Designing a nanobody against an ACT domain-containing protein from Phenylobacterium

The site on this Phenylobacterium ACT domain-containing protein poses a mixed chemical problem. Its strands and loops place hydrophobic side chains beside charged and polar groups, so a binder must cover the former while compensating the latter for any water it displaces. All structures here are modeled, and every binding outcome is a prediction from those models rather than a measurement.

Target sequence: MAESAPSPRRTFLLETAPEADALLRVLAPFAALGARILALEAREAQGRTSIRIEAEGVGGEAGDHLAERLRRLPFVMQVGVVWRLEAAT

Starting nanobody: QVQLQESGGGLVQPGGSLRLSCAASGLTSSLYVMSWYRQAPGKERELVATTIRPFDETQYADSVKGRFTISRDNAKNTVSLQMNSLKPEDTAVYYCNLIMFFKGGEEEYWGQGTQVTVSS

The two are predicted to dock like this:
């Protein structure tokens, strides 16, 4: 009945400068928070790296704080957070 | 200056189909989300479908899964919503939404809306 909802899912979107360790440095804050990564996609094109991370356990304020930590990485150019639509059932 | 132009709304019988389009101009970010929202009379605006550039990821509200398909034409910066098997409860004003992401924040833009009416 009043059980906790499942951990909310969030999609984090980044574009970064093309650095060899960009993906590792982006993932470190997720690991520090204990976030469960459900999907990861990275693409490099036109001198930029685009990264999409779908994660669980980063709802509410935790997700906002994570986005801010990502924005402080010097090689990060763009950061977005998008809510995943929840299943109705 | 960012502008969103919607088209494709109209009146259709239950079970029919419509295709909405939204053309975006003035984009200044390579990382953005385009979405369709809808608002029925007396109801709050709700998210219907989302696509994320430059990825192929799409998301749908449960009420439209299997019936609606969002697609994106990156060359034209156009997003479309194919709506099949339409029901009276799909009646609403449909809005195109764009969120562009930057390092320090985001900018959100709305289209003016296009009416979809599903009625016998």

Residues are numbered sequentially along each chain, not by an antibody scheme. Every swap is in the binder, whose binding loops are CDR1, CDR2 and CDR3. Each trial is made from and compared with the running best, initially the starting nanobody.

1. Q: What does P54V+F102N+G105A do? A: It ranks lower. In CDR2, Pro54 rests against target Ser50 and hydrogen-bonds through its backbone to target Arg43, while Phe102 and Gly105 in CDR3 only graze the surface. The variant cannot be placed reliably, so its contacts are unknown, but losing proline's rigid ring may loosen CDR2.

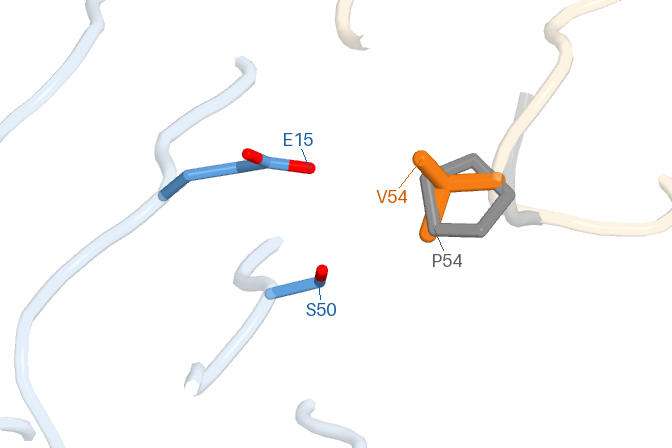
P54V is shown with the old side chain in gray, the new one in orange, and target Glu15 and Ser50 in blue. Each close-up shows one of several predicted models, with close polar atoms joined by dashes; the text follows the consensus of the predictions, so the two can differ.

2. Q: How does I52L+F55W+E57W, all in CDR2, fare? A: This variant underperforms in silico. Binder Ile52 touches target Leu13, Phe55 lies across target Leu13, Glu41, Ser50, Ile51 and Arg52, and Glu57 forms salt bridges with target Arg52 and Arg84. No dependable arrangement emerges afterward. Tryptophan cannot replace glutamate's charge, and the added bulk may fit poorly.

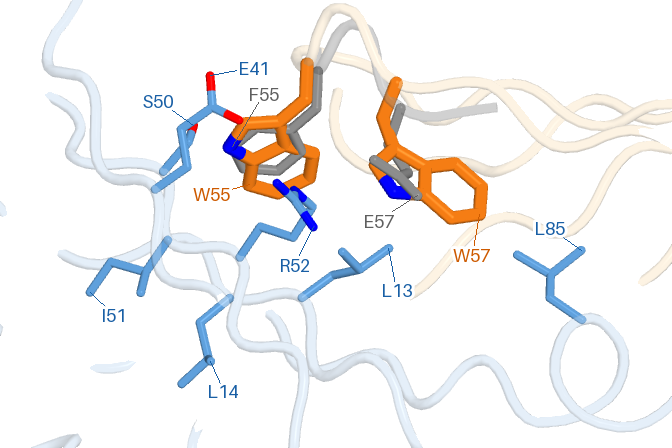
F55W and E57W are shown with target residues including Leu13, Glu41, Arg52 and Leu85.

3. Q: What follows from S30D+F101Y+G105H? A: The ranking is essentially unchanged, and the starting design stays. In CDR1, Asp30 loses serine's hydrogen bond to target Glu15. In CDR3, Tyr101 preserves phenylalanine's packing against target Leu13, Val79, Gly80 and Val82, while His105 finds no lasting partner. Either aromatic ring seems to suit this nonpolar patch.

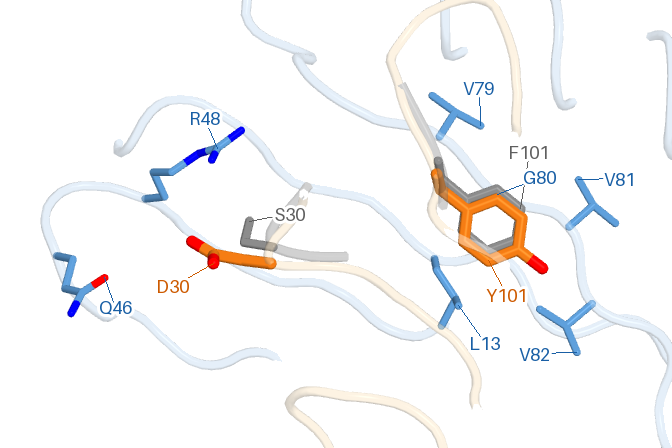
F101Y and S30D appear with target residues including Leu13, Arg48, Val79 and Val82.

4. Q: What is the effect of L31W+P54A+D56E? A: It is predicted to diminish binding greatly. Leu31 in CDR1 sits against target Leu13, Leu14, Glu15 and Gln78, and Asp56 in CDR2 pairs with target Arg43. The new complex is too uncertain to interpret. Crowding by tryptophan, loss of proline's stiffness and a longer acid could each contribute.

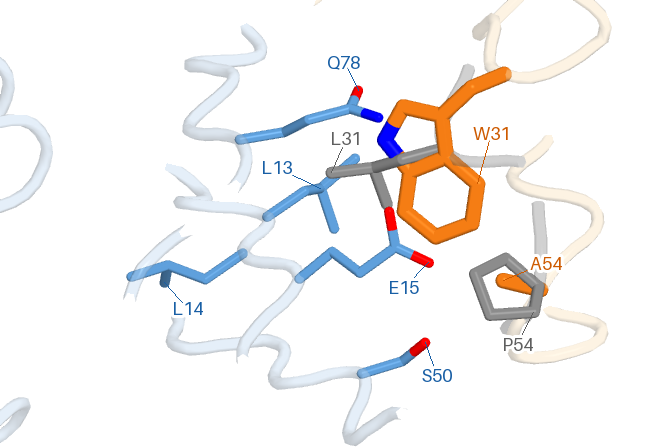
L31W and P54A are shown with target Leu13, Leu14, Glu15, Ser50 and Gln78.

5. Q: How does T58R+F102W+G104R compare? A: It ranks far higher and becomes the running best. Where Gly104 has no steady contact, Arg104 in CDR3 forms a salt bridge with target Glu68 and leans on target Arg71 despite their like charges. Trp102 gains a backbone hydrogen bond with target Val79, which Phe102 only brushes. Position 58 in CDR2 has no stable contact either way. The CDR3 swaps are the likelier contributors, though neither is isolated.

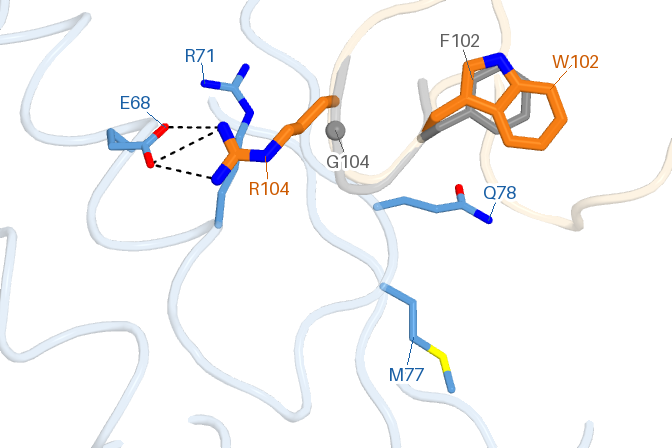
F102W and G104R appear with target Glu68, Arg71, Met77 and Gln78.

6. Q: What happens with S29N+F55I+G105N? A: The design underperforms badly in silico. Beforehand, Ser29 in CDR1 hydrogen-bonds to target Glu15 and Gln78, and Phe55 covers target Glu41, Arg43 and Ser50 through Arg52. The variant has no trustworthy placement, but branched isoleucine may be a poor substitute for a flat ring lying across strands.

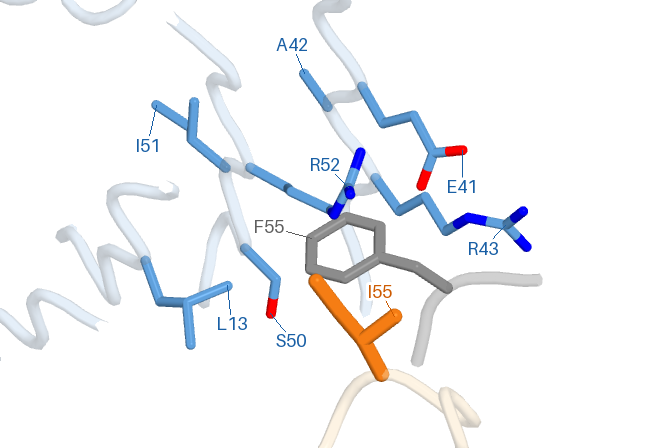
F55I is shown with target residues including Glu41, Arg43, Ser50 and Arg52.

7. Q: Where does S30Y+R104E rank? A: It ranks far lower. Tyr30 gives up serine's hydrogen bond to target Glu15 for glancing contacts. Glu104 loses arginine's salt bridge with target Glu68 and its packing against target Arg71. An acid cannot pair with that glutamate, although both swaps may share the cost.

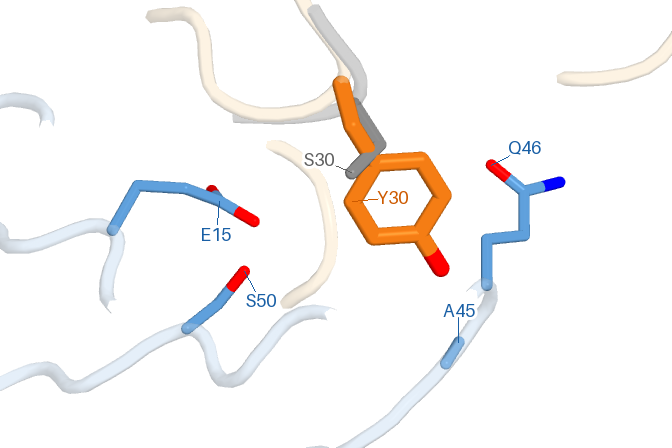
S30Y appears with target Glu15, Ala45, Gln46 and Ser50.

8. Q: What does S29A+I52L+P54T do? A: The combination is predicted to diminish binding sharply. Ala29 lacks the hydroxyl that bonds to target Glu15 and Gln78. Leu52 still meets target Leu13, but Thr54 loses proline's contact with target Arg43, and binder Asp56 loses its salt bridge there too. New hydrogen bonds from binder Ser30 and Leu31 apparently do not compensate.

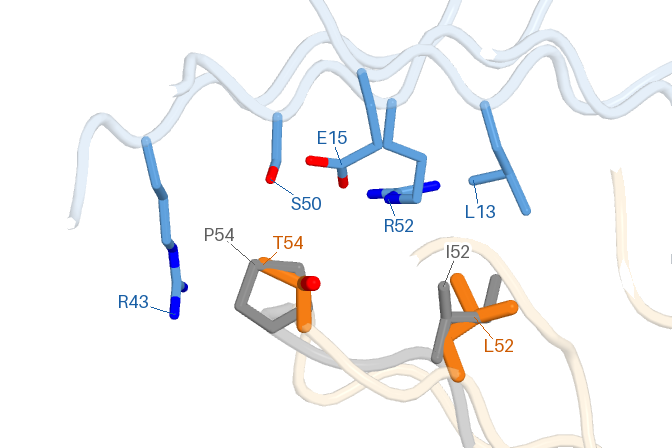
P54T and I52L are shown with target Leu13, Glu15, Arg43, Ser50 and Arg52.

9. Q: How does R53Y+E57V+W102F fare? A: It underperforms in silico. Val57 still touches target Arg52 but cannot keep glutamate's salt bridge, a plausible cost. Position 53 in CDR2 has no steady partner before or after. Phe102 retains the backbone bond with target Val79, so its contacts do not show whether the smaller ring matters.

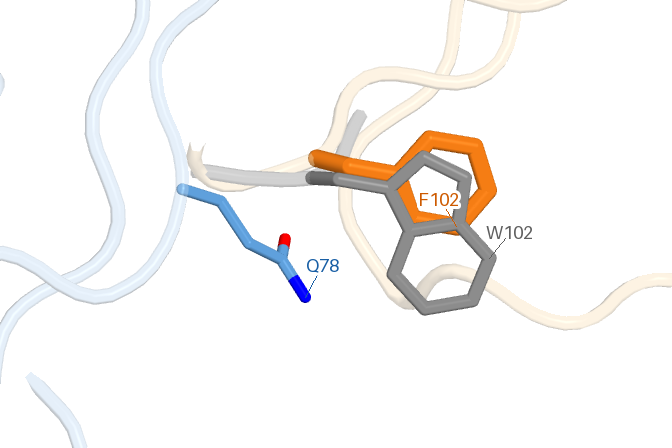
W102F appears with target Gln78.

10. Q: What comes of S29K+W102I? A: The pair ranks lower. Lys29 lies against target Gln78 without serine's hydrogen bonds. Ile102 loses the backbone bond with target Val79, and neighboring binder Lys103 loses its own with target Met77. This suggests that a side-chain swap can disturb how CDR3 aligns with the target strand.

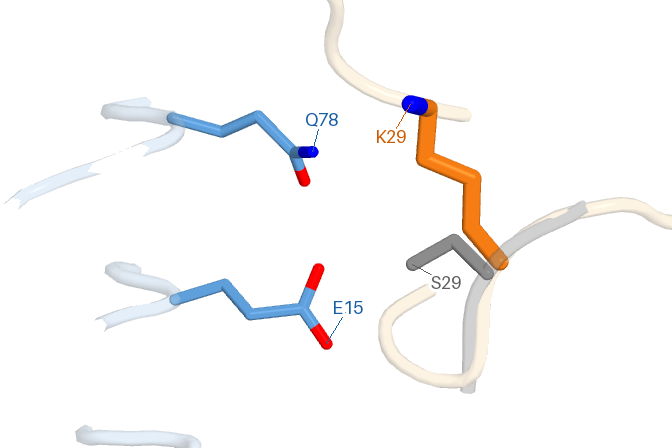
S29K is shown with target Glu15 and Gln78.

11. Q: What is the outcome of S29N+D56N+R104L? A: In silico, it underperforms by a wide margin. Asn56 and Leu104 are neutral, forfeiting the salt bridges with target Arg43 and Glu68, respectively. Asn29, though polar, fails to reproduce serine's hydrogen bonds. Charge and precise geometry may both matter here.

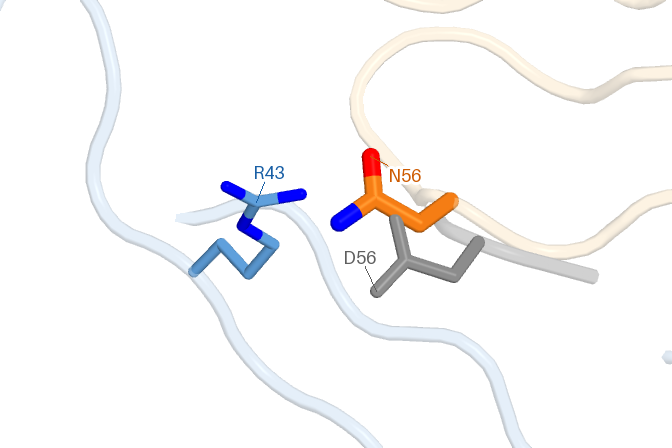
D56N appears with target Arg43.

12. Q: How does S30G+F55P compare? A: It is predicted to diminish binding severely. Gly30 removes the hydroxyl that reaches target Glu15, and Pro55 removes the aromatic ring spanning target Glu41, Arg43 and Arg52. The model settles on no convincing complex. Lost packing and a backbone constrained by consecutive prolines are possible causes.

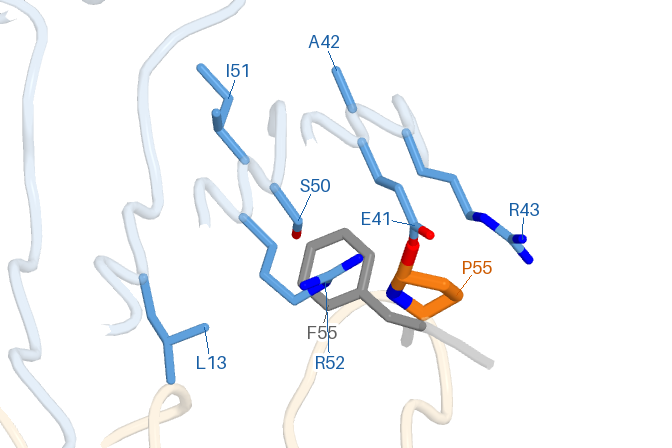
F55P is shown with target residues including Glu41, Arg43, Ile51 and Arg52.

13. Q: What happens with P54L+F55N+W102Y? A: The variant ranks much lower. Asn55 hydrogen-bonds to target Glu41 but abandons the rest of phenylalanine's footprint. Leu54 spreads onto target Ile51 and Arg52, while binder Asp56 loses its salt bridge. Tyr102 keeps the backbone bond with target Val79. New polar contacts and a neighboring leucine seem unable to replace the ring at binder position 55.

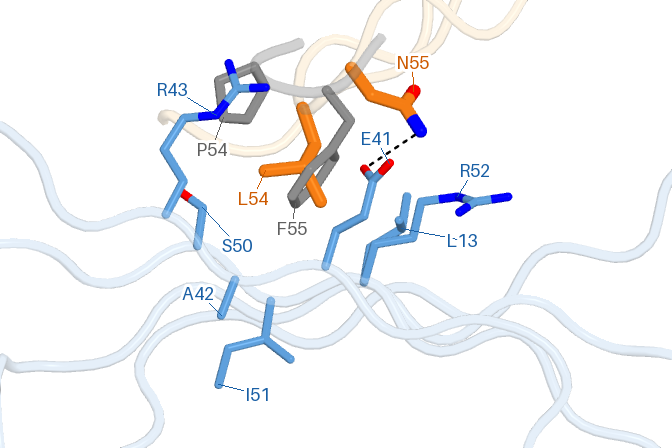
F55N and P54L appear with target residues including Glu41, Arg43, Ser50 and Arg52.

14. Q: What does S29V+L31V+P54L do? A: It underperforms heavily in silico. Val29 cannot make serine's side-chain hydrogen bonds, Val31 has less reach than the leucine touching target Leu13, Leu14 and Glu15, and Leu54 lacks proline's constraint. These remain possible explanations, since the variant's position on the target is uncertain.

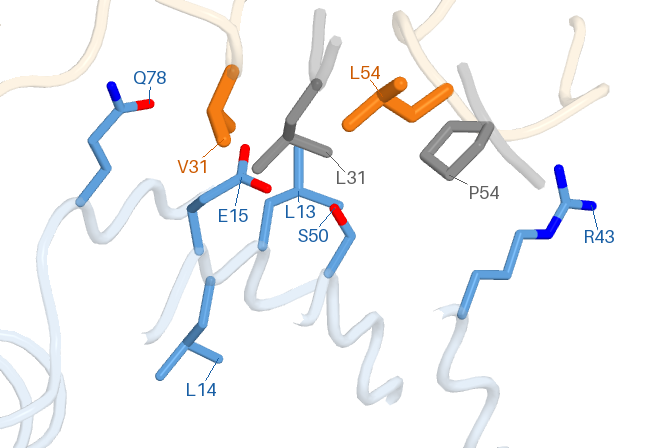
L31V and P54L are shown with target residues including Leu13, Glu15, Arg43 and Ser50.

15. Q: Where does I99E+W102F+R104G, all in CDR3, rank? A: Much lower than the running best. Gly104 loses the salt bridge with target Glu68, while Phe102 keeps its backbone bond and position 99 still has no stable contact. Binder Phe101 stops packing against target Val79, and Lys103 loses its backbone bond with target Met77. Arg104 may help anchor the whole loop.

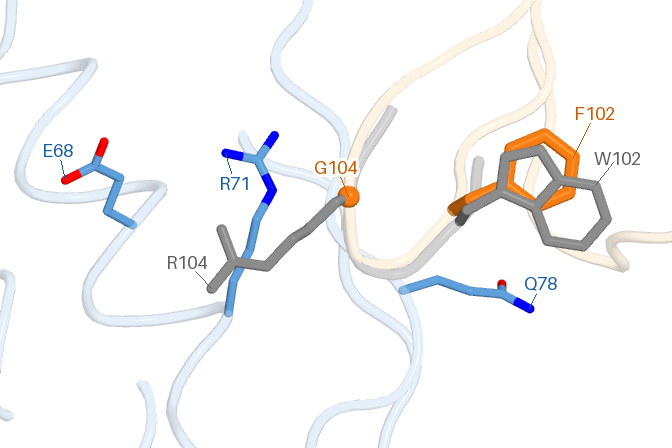
W102F and R104G appear with target Glu68, Arg71 and Gln78.

16. Q: How does F101Y+E106D fare? A: It outperforms the running best in silico and takes its place. Tyr101 leaves target Leu13, stays on target Val79, Gly80 and Val82, and adds hydrogen bonds from its backbone to target Gln78 and Val79. Binder Leu31 gains contacts with target Ser50 and Gln78, though Asp56 loses its salt bridge. Position 106 in CDR3 has no lasting contact either way. A shift in fit may explain the gain, but tyrosine alone cannot be credited: it also appears in trial 3, which brings no improvement.

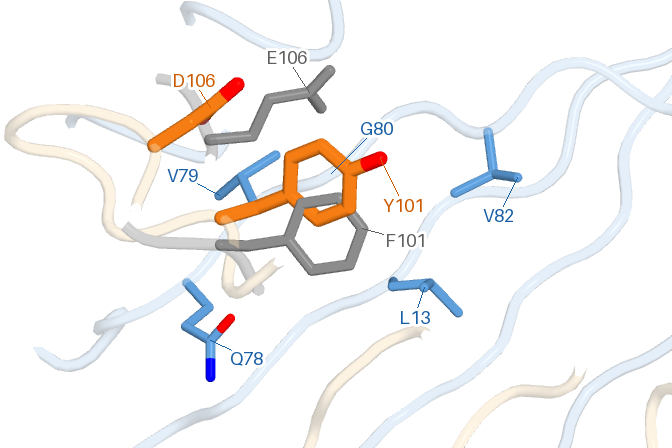
F101Y and E106D are shown with target Leu13, Gln78, Val79, Gly80 and Val82.

17. Q: What is the effect of S30N+W102F? A: These swaps are predicted to diminish binding greatly. Ser30 now only skims the surface, whereas Asn30 hydrogen-bonds to target Gln46. Phe102 trades tryptophan's packing against target Met77 and Gln78 for a backbone bond with target Val79. Binder Asp56 regains its salt bridge, but Leu31 loses target Ser50 and Gln78. The lost packing may outweigh the added polar bonds.

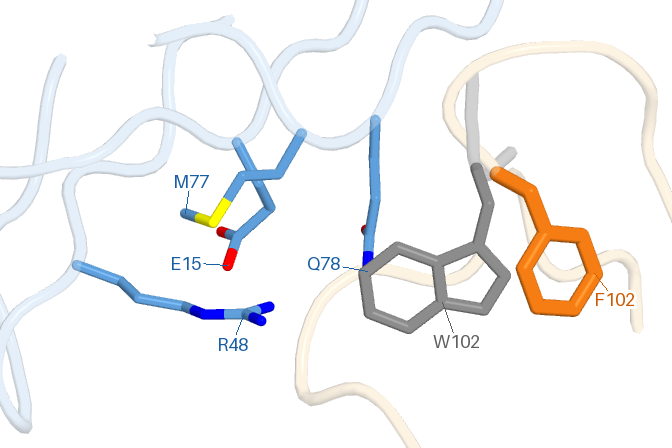
W102F appears with target Glu15, Arg48, Met77 and Gln78.

The best design overall comes from trial 16 and carries T58R+F101Y+F102W+G104R+E106D. It ranks far higher than the start, and its interface is predicted with moderate confidence.

Final sequence: QVQLQESGGGLVQPGGSLRLSCAASGLTSSLYVMSWYRQAPGKERELVATTIRPFDERQYADSVKGRFTISRDNAKNTVSLQMNSLKPEDTAVYYCNLIMYWKRGDEEYWGQGTQVTVSS

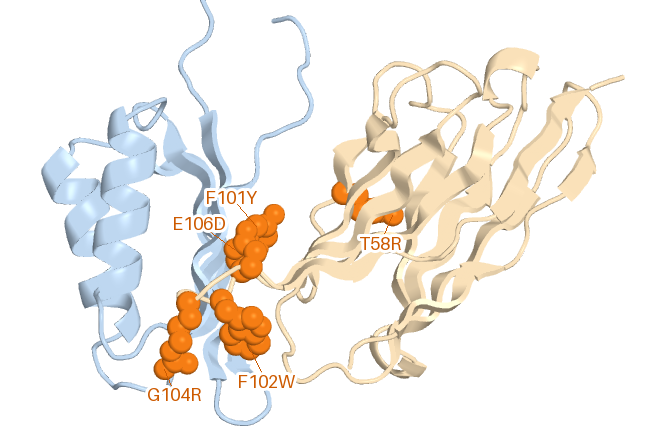
The final complex shows the target in pale blue and the binder in pale orange, with side chains that differ from the start as orange spheres.

What does this target want from a binder? Every trial combines swaps, so preferences at single positions are inferences. In CDR3, the predictions favor an aromatic ring at 101 over target Val79, Gly80 and Val82, tryptophan at 102 against target Met77 and Gln78, and arginine at 104, which can pair with target Glu68, although that bridge is not among the final model's contacts. Binder Lys103, never swapped, bonds to the target backbone at Arg71, Leu73, Val76 and Met77.

In CDR1, they favor a small hydroxyl at 29 for target Glu15 and Gln78, and leucine at 31 against target Leu13 and Leu14. In CDR2, they favor rigid Pro54, flat Phe55 across the target strands, and an acid at 57 for target Arg52. Binder Ile52 adds packing on target Leu13, as Leu47 and Gln59 do on target Leu85, while the Asp56 salt bridge appears dispensable.

The predictions argue against replacing binder Ser29, Leu31, Pro54 or Phe55, shrinking Trp102, or removing or reversing the charge of Arg104. They also disfavor gaining a hydrogen bond at the expense of broad packing.